Designing a minibinder against a Rhodobacter antibiotic biosynthesis monooxygenase

The starting design is a helical minibinder of 94 residues. Its target is an antibiotic biosynthesis monooxygenase from an unclassified Rhodobacter, possibly a single domain of that protein.

Target sequence: MIAIIFEVFPKKGKVEEYLDIAARMRPMVENVEGFISVERFRSISNPDKLLSISYFVDEAAVARWRNLSEHRTAQSKGRSDIFDDYRIKVLSVIRDYGMDDREQAPTDSLKSHGS

Starting design: SLRGQQLFIIALIVLELGEEEEVKEVVEETGAPDSYKKRLLSIYREVKAKNLSKEEKDEYAKEFAKVLDEALKEANNEELFNELVSFMQDLFFN

Computed backbone of the complex, before any changes:
């Protein structure tokens, strides 16, 4: 499972417009085989910062999303025109577990002891 | 259609987030007849000049997307269409 962390700083006064457009794009990404989910958050400590977390089953699914255009030969310059800043992290999910869903939780076989 | 959905989202980006200089450049890059270019710019300027409801903005975005599609087809400019789609995707999931 692949997680994508997208940290964005939309241009001043454009956060709500960005969020609305992102919500309207969701039907297109939901049709990509292997898309799992996406959710967006606003930073409490920096209200100008947004965080997008998306999940895909594997890198092939991520590539299918990126390749919806026939020719993706160069990175677009348009990101700097919409954002003051951005940062992207692509992560492999090592474990996925929760309060009740413990199947992938680390084995609690040792007590932590300092040296 | 996928193309129709893509052009609608591109229209929203242009109308809500685009600066006029950026929009003029995109309109010129279409290579379309002047009537298409003038209409596209007119729609953009009306949206920026008015205090529109969300529904009204959607109607302008639908018209912009329709005119843009016709302009790109008239000019046989699939290269720009693909560039705009790539820009749209880069904005949210790259």
């Amino acid at each position: 499972m692949i997680a994508i962390i997208f940290e964005v700083f939309p241009k001043k006064g454009k956060v709500e417009e960005y969020l609305d457009i992102a919500a309207r794009m969701r039907p297109m990404v939901e049709n990509v085989e292997g898309f799992i989910s996406v959710e967006r958050f606003r930073s409490i400590s920096n209200p100008d910062k947004l965080l997008s977390i998306s999940y895909f089953v594997d890198e092939a699914a991520v590539a299918r999303w990126r390749n919806l255009s026939e020719h993706r030969t160069a990175q677009s310059k348009g990101r700097s025109d919409i954002f003051d800043d951005y940062r992207i992290k692509v992560l492999s999910v090592i474990r996925d577990y929760g309060m009740d869903d413990r199947e992938q939780a680390p084995t609690d076989s040792l007590k932590s002891h300092g040296s | 259609s996928l193309r129709g959905q893509q052009l609608f989202i591109i229209a929203l980006i242009v109308l809500e987030l685009g600066e006029e200089e950026e929009v003029k450049e995109v309109v010129e890059e279409t290579g379309a007849p002047d009537s298409y270019k003038k209409r596209l710019l007119s729609i953009y300027r009306e949206v920026k000049a008015k205090n529109l409801s969300k529904e009204e903005k959607d109607e302008y975005a639908k018209e912009f997307a329709k005119v843009l599609d016709e302009a790109l087809k008239e000019a046989n400019n699939e290269e720009l269409f693909n560039e705009l789609v790539s820009f749209m995707q880069d904005l949210f999931f790259n």

All structures and binding outcomes here come from a model, and none is measured.

The binder's first helix lays Leu2, Ile9, Leu12, Ile13 and Leu17 along the target helix bearing Ile21, Arg24, Met25 and Met28. From its fourth helix, Lys54 and Asp58 form salt bridges with the target's Asp20 and Arg24. The fifth helix and the short tail after it supply Phe87, Met88, Leu91, Phe92 and Phe93 to a largely hydrophobic surface, while the binder's Asp90 pairs with the target's Arg72.

1. What does Phe93Pro, in the binder's tail, do to the starting design? Computed binding goes up. The phenylalanine rests on the target's Val38 and Trp65, whereas proline reaches the strand residues Phe6 and Ile88 and makes a backbone hydrogen bond to Trp65. The binder's Asn94 also gains hydrogen bonds to the target's Ser52 and Ile4 backbone. Proline's compact, rigid ring probably helps seat the tail against the strands. This becomes the best design so far.

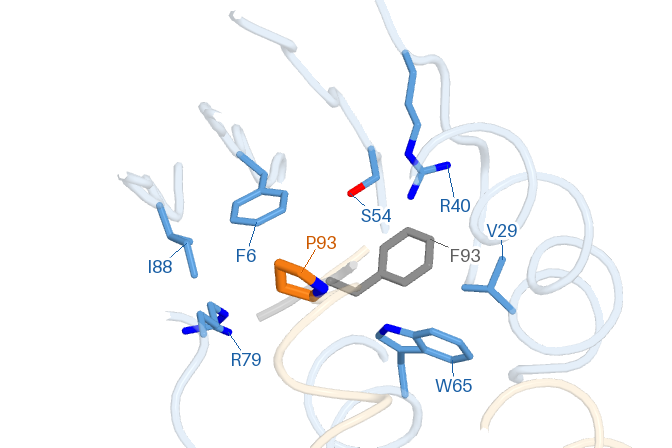
Phe93Pro, with the old side chain in gray, the new one in orange, and target residues including Phe6, Trp65 and Ile88 in blue. The close-ups each come from a single predicted structure, whose polar contacts are dashed; only those that persist from model to model count as bonds in the text.

2. How does a design with Gln6His, Glu22Asp and Lys54Gln, in the first, second and fourth helices, compare? It is about as likely to bind, by the model. His6 settles against the target's Met28 and Leu68, which glutamine only grazes. Gln54 removes a positive charge near the target's Arg24 and hydrogen-bonds to its Asp20, but Asp22 still puts a negative charge beside the target's Asp81. A few fifth-helix and tail contacts are lost, perhaps offsetting any gains. None of the mutations is kept.

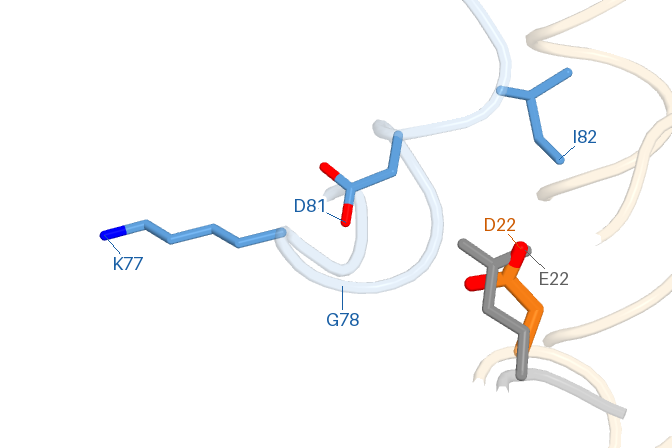
Glu22Asp beside the target's Lys77, Gly78, Asp81 and Ile82.

3. What follows from Asp90Asn in the fifth helix? Computed binding goes down. Aspartate forms a salt bridge with the target's Arg72 and a hydrogen bond to its Ser76. Asparagine makes neither and only brushes the target's Phe83. The two side chains are nearly the same size, so the missing charge is the likely cause. Asp90 stays.

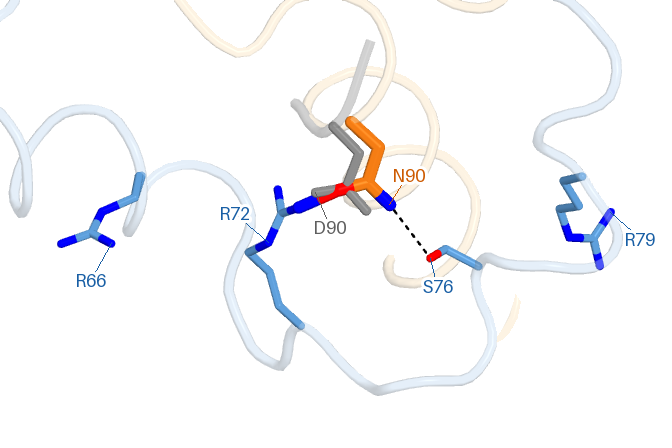
Asp90Asn near the target's Arg66, Arg72, Ser76 and Arg79.

4. Do Leu17Phe, Lys54Leu and Glu79Lys, in the first, fourth and fifth helices, make a difference together? Computed binding holds roughly level. Phe17 keeps leucine's contacts with the target's Lys14, Glu17, Ile21 and Ile82 and adds its Tyr18. Leu54 takes away the like charge near the target's Arg24 but hardly reaches the surface, and binder position 79 has no lasting contact either way. The larger ring appears to be tolerated, though the set brings no net gain and is dropped.

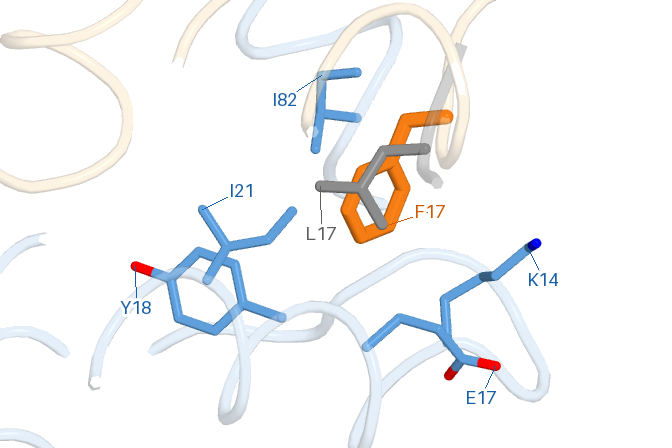
Leu17Phe among the target's Lys14, Glu17, Tyr18, Ile21 and Ile82.

5. How does Asp90Met fare? By the model, this design is less likely to bind. Methionine finds hydrophobic contact with the target's Ser80, Phe83 and Tyr86, but gives up the bonds to its Arg72 and Ser76. The binder's Pro93 and Asn94 lose hydrogen bonds too. Together with the asparagine result, this suggests that the site needs a negative charge and that packing is no substitute. Aspartate is retained.

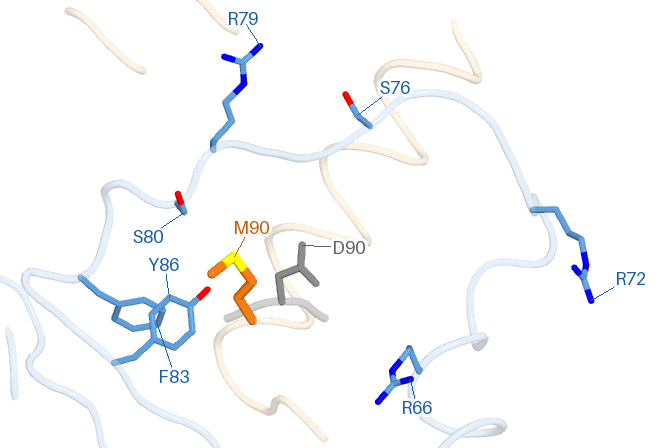
Asp90Met with the target's Arg72, Ser76, Ser80, Phe83 and Tyr86.

6. What happens with Pro93Thr in the tail? Computed binding falls. Threonine hydrogen-bonds to the target's Trp65 but lacks proline's contacts with its Phe6 and Ile88. Next door, the binder's Asn94 loses its bonds to the target's Ser54 and Ile4 backbone. Small size alone seems insufficient, and proline's nonpolar ring and restricted backbone may both matter. Pro93 remains.

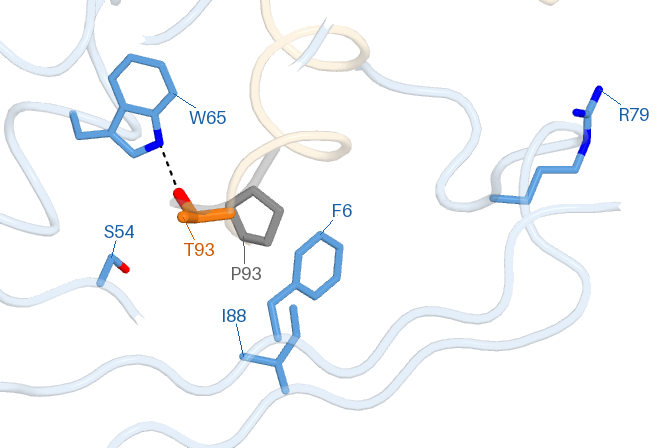
Pro93Thr near the target's Phe6, Ser54, Trp65 and Ile88.

7. Does Val85Ile, in the fifth helix, change the prediction? Computed binding barely moves. Both side chains lie against Ser69 in a target loop, and isoleucine's extra carbon finds no new partner. Valine is kept.

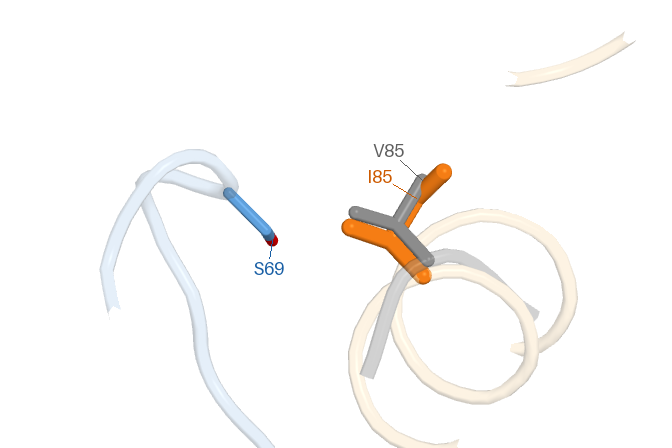
Val85Ile next to the target's Ser69.

8. What is the effect of Asn94Arg at the binder's last residue? Computed binding goes down sharply. Asparagine sits against the target's strands, with hydrogen bonds involving Ile4, Arg40, Ser52 and Ser54. Arginine loses all of these and lies instead against the target's Trp65 and Arg66, bonding to its Gln75 but placing two positive charges close together. The binder's Phe92 also shifts off the target's Tyr18 and Ile21. A long, charged side chain apparently cannot fit the small polar site and displaces the tail. Asn94 stays.

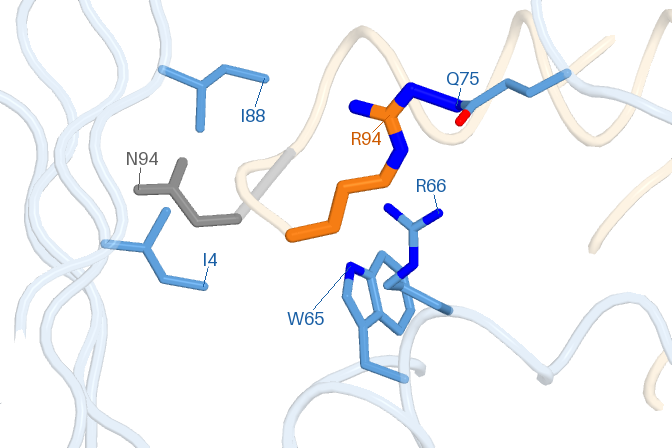
Asn94Arg near the target's Ile4, Trp65, Arg66 and Gln75, with the old binder laid onto the new pose.

9. Where does Pro93Glu leave the design? The model makes it less likely to bind. Glutamate gains a salt bridge with the target's Arg40 and touches its Trp65, but leaves its Phe6 and Ile88. The binder's Asn94 loses hydrogen bonds to the target's Ile4 and Ser52. Phenylalanine, threonine and glutamate all miss the strand contacts that proline makes, so the seating of the tail seems to outweigh an added charge pair. Proline stays in place.

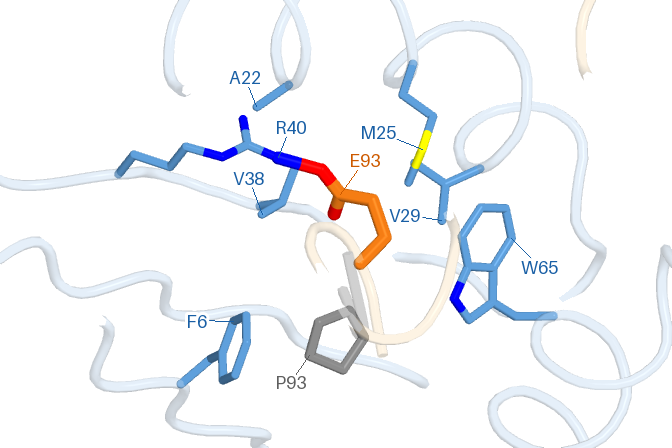
Pro93Glu with target residues including Phe6, Val38, Arg40 and Trp65.

10. What comes of Gly18Met, in the loop after the first helix? The design is more likely to bind, by the model. Glycine has no lasting contact, while methionine reaches the target's Ser80. The binder's Glu22 now hydrogen-bonds to that serine and no longer crowds the target's Asp81, and the binder's Leu17 picks up the target's Tyr18. The benefit may come as much from these neighboring adjustments as from methionine's own contact. Met18 joins Pro93 in the best design so far.

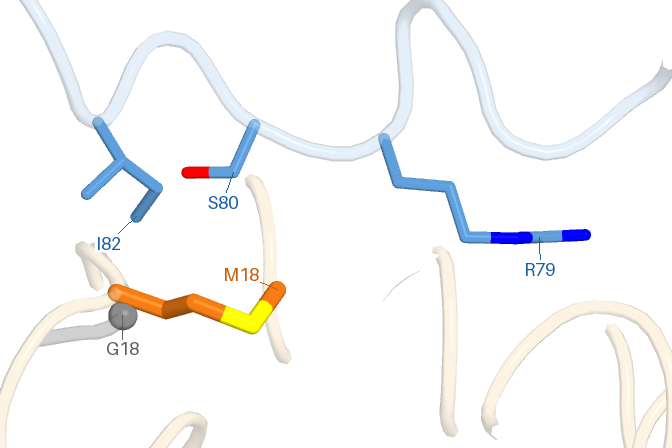
Gly18Met beside the target's Arg79, Ser80 and Ile82.

11. How does the model respond to Phe92Tyr in the tail? Computed binding drops. Phenylalanine nestles among the target's Tyr18, Ile21, Ala22 and Met25. Tyrosine keeps the last two but moves toward the target's Val29, Val38, Arg40 and Trp65, and the binder's Asn94 loses its bond to the target's Ile4 backbone. The added hydroxyl probably suits the original hydrophobic site poorly, and the new contacts do not compensate. Phe92 is retained.

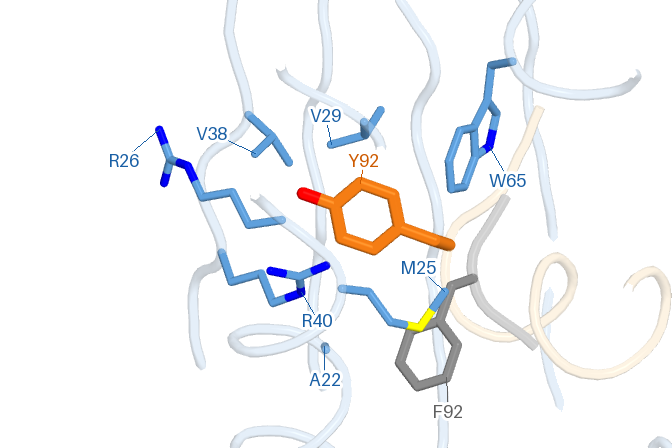
Phe92Tyr among the target's Ala22, Met25, Val29, Val38, Arg40 and Trp65.

12. Does Asp58Glu, in the fourth helix, matter? Computed binding is essentially unchanged. Either acid forms a salt bridge with the target's Arg24, whose flexible side chain can presumably accommodate the extra length. The design keeps Asp58.

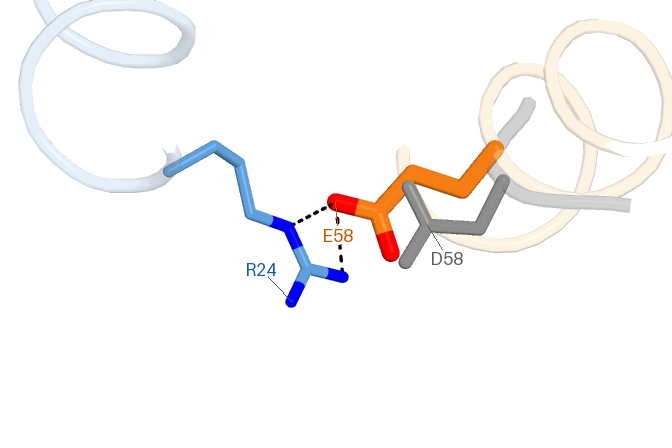
Asp58Glu facing the target's Arg24.

13. What about Leu12Met in the first helix? The model finds this design about as likely to bind as the best design so far. Methionine covers the target's Ile21 and Arg24 just as leucine does, so these similarly sized hydrophobic residues appear interchangeable here. Leu12 remains.

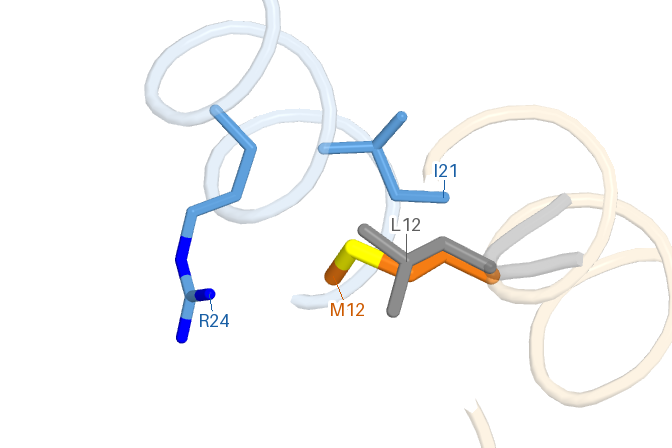
Leu12Met against the target's Ile21 and Arg24.

14. How do Gln6Met, Glu22Ser and Lys62Glu, in the first, second and fourth helices, perform together? Computed binding rises. Met6 lies against the target's Met28, which glutamine scarcely reaches. Ser22 trades glutamate's bond with the target's Ser80 for one with its Asp81, a natural partner for a neutral hydroxyl. Binder position 62 makes no lasting contact before or after. Nearby, the binder's Glu19 gains a salt bridge with the target's Lys14. No single mutation can be given the credit, and all three carry forward into the best design so far.

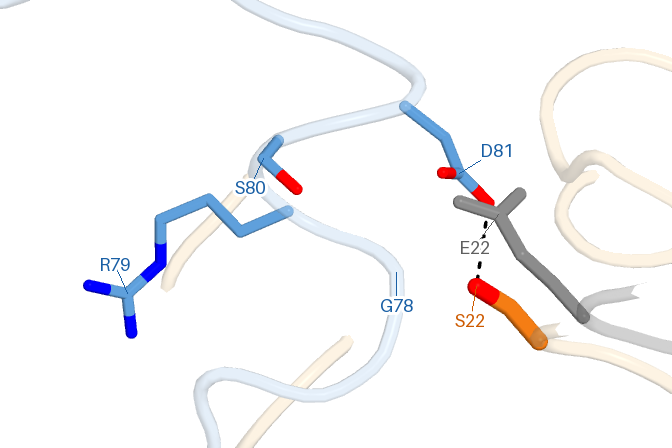
Glu22Ser near the target's Gly78, Arg79, Ser80 and Asp81.

15. What do Glu16Met in the first helix, Asn76Gly in a loop and Asn82Tyr in the fifth helix do as a set? Computed binding stays about where it is. Met16 still touches the target's Glu17 and removes a negative charge near its Asp20. Tyr82 rests on the target's Ser69 and His71, which asparagine only skims, and binder position 76 stays clear of the target. The contacts look favorable and do not explain the lack of gain. The set is not adopted.

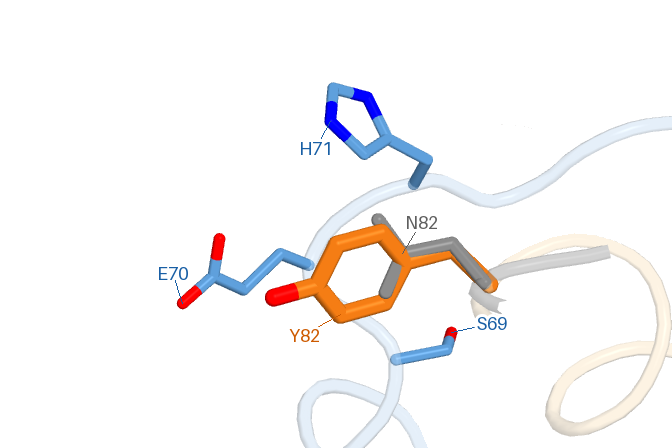
Asn82Tyr alongside the target's Ser69, Glu70 and His71.

16. What results from Glu16Ala, Glu25Tyr and Leu91Met, in the first, second and fifth helices? This design is less likely to bind, according to the model. Ala16 still touches the target's Glu17, and Tyr25 lies on the target's Lys77 as glutamate does. Met91 preserves leucine's contacts with the target's Ile82 and Phe83 and its backbone bond to the target's Tyr18. With so little changed, the contacts do not account for the decline, and no one mutation can be blamed. All three are discarded.

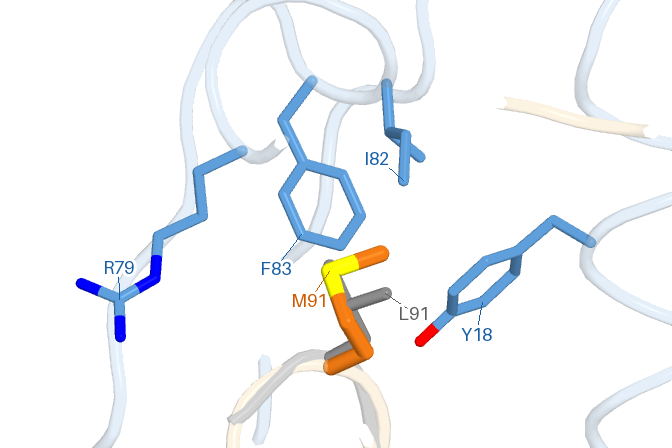
Leu91Met among the target's Tyr18, Arg79, Ile82 and Phe83.

17. What does Leu91Tyr do on its own? Computed binding goes down steeply. Tyrosine keeps the target's Phe83 but loses its Ile82 and the backbone hydrogen bond to its Tyr18. In the tail, the binder's Pro93 and Asn94 lose bonds to the target's Trp65 and Ser52, respectively. The bulky, polar-tipped ring probably overfills a site suited to an aliphatic side chain and disturbs the residues that follow. Leu91 stays.

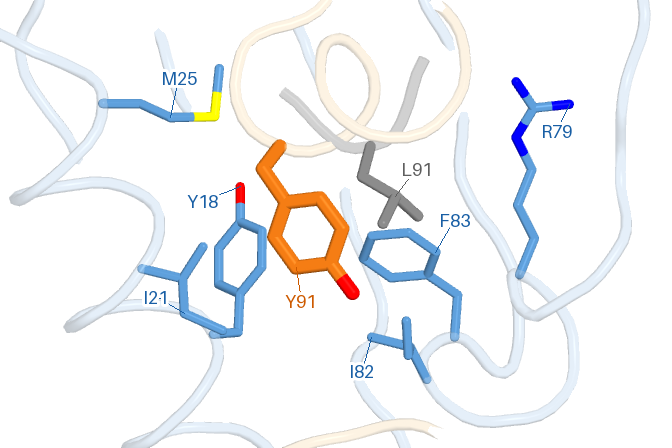
Leu91Tyr with the target's Tyr18, Ile21, Met25, Ile82 and Phe83.

The best design overall is design 14, which carries Gln6Met, Gly18Met, Glu22Ser, Lys62Glu and Phe93Pro. By the model it is far more likely to bind than the starting design, and its interface is predicted with confidence.

Final design: SLRGQMLFIIALIVLELMEEESVKEVVEETGAPDSYKKRLLSIYREVKAKNLSKEEKDEYAEEFAKVLDEALKEANNEELFNELVSFMQDLFPN

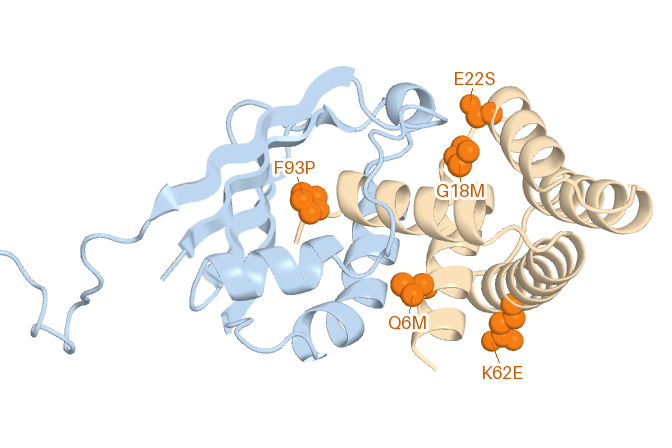
The whole final complex, with the target in pale blue, the binder in pale orange and the side chains that differ from the start as orange spheres.

For this target, the predictions favor a closely fitted run of binder residues from 90 to 94. They prefer an acid at 90 facing the target's Arg72 and Arg79, leucine at 91 against its Ile82 and Phe83, and phenylalanine at 92 among its Tyr18, Ile21, Ala22 and Met25. Proline at 93 reaches the target's Phe6 and Ile88, and a small polar asparagine at 94 bonds to its Ser52 and Ser54. The changes to avoid are a neutral residue at 90, tyrosine at 91 or 92, phenylalanine, threonine or glutamate at 93, and arginine at 94.

Elsewhere the predictions are more permissive. Hydrophobic first-helix residues cover the target's Ile21, Met25 and Met28, either acid at binder position 58 pairs with the target's Arg24, and conservative swaps at binder positions 12 and 85 change little. Methionine is favored over glycine at binder position 18, although it has no lasting contact in the final complex, while the binder's Met6, Ser22 and Glu62 are supported only as a group. Throughout, new contacts do not raise computed binding when they come at the expense of the tail's fit.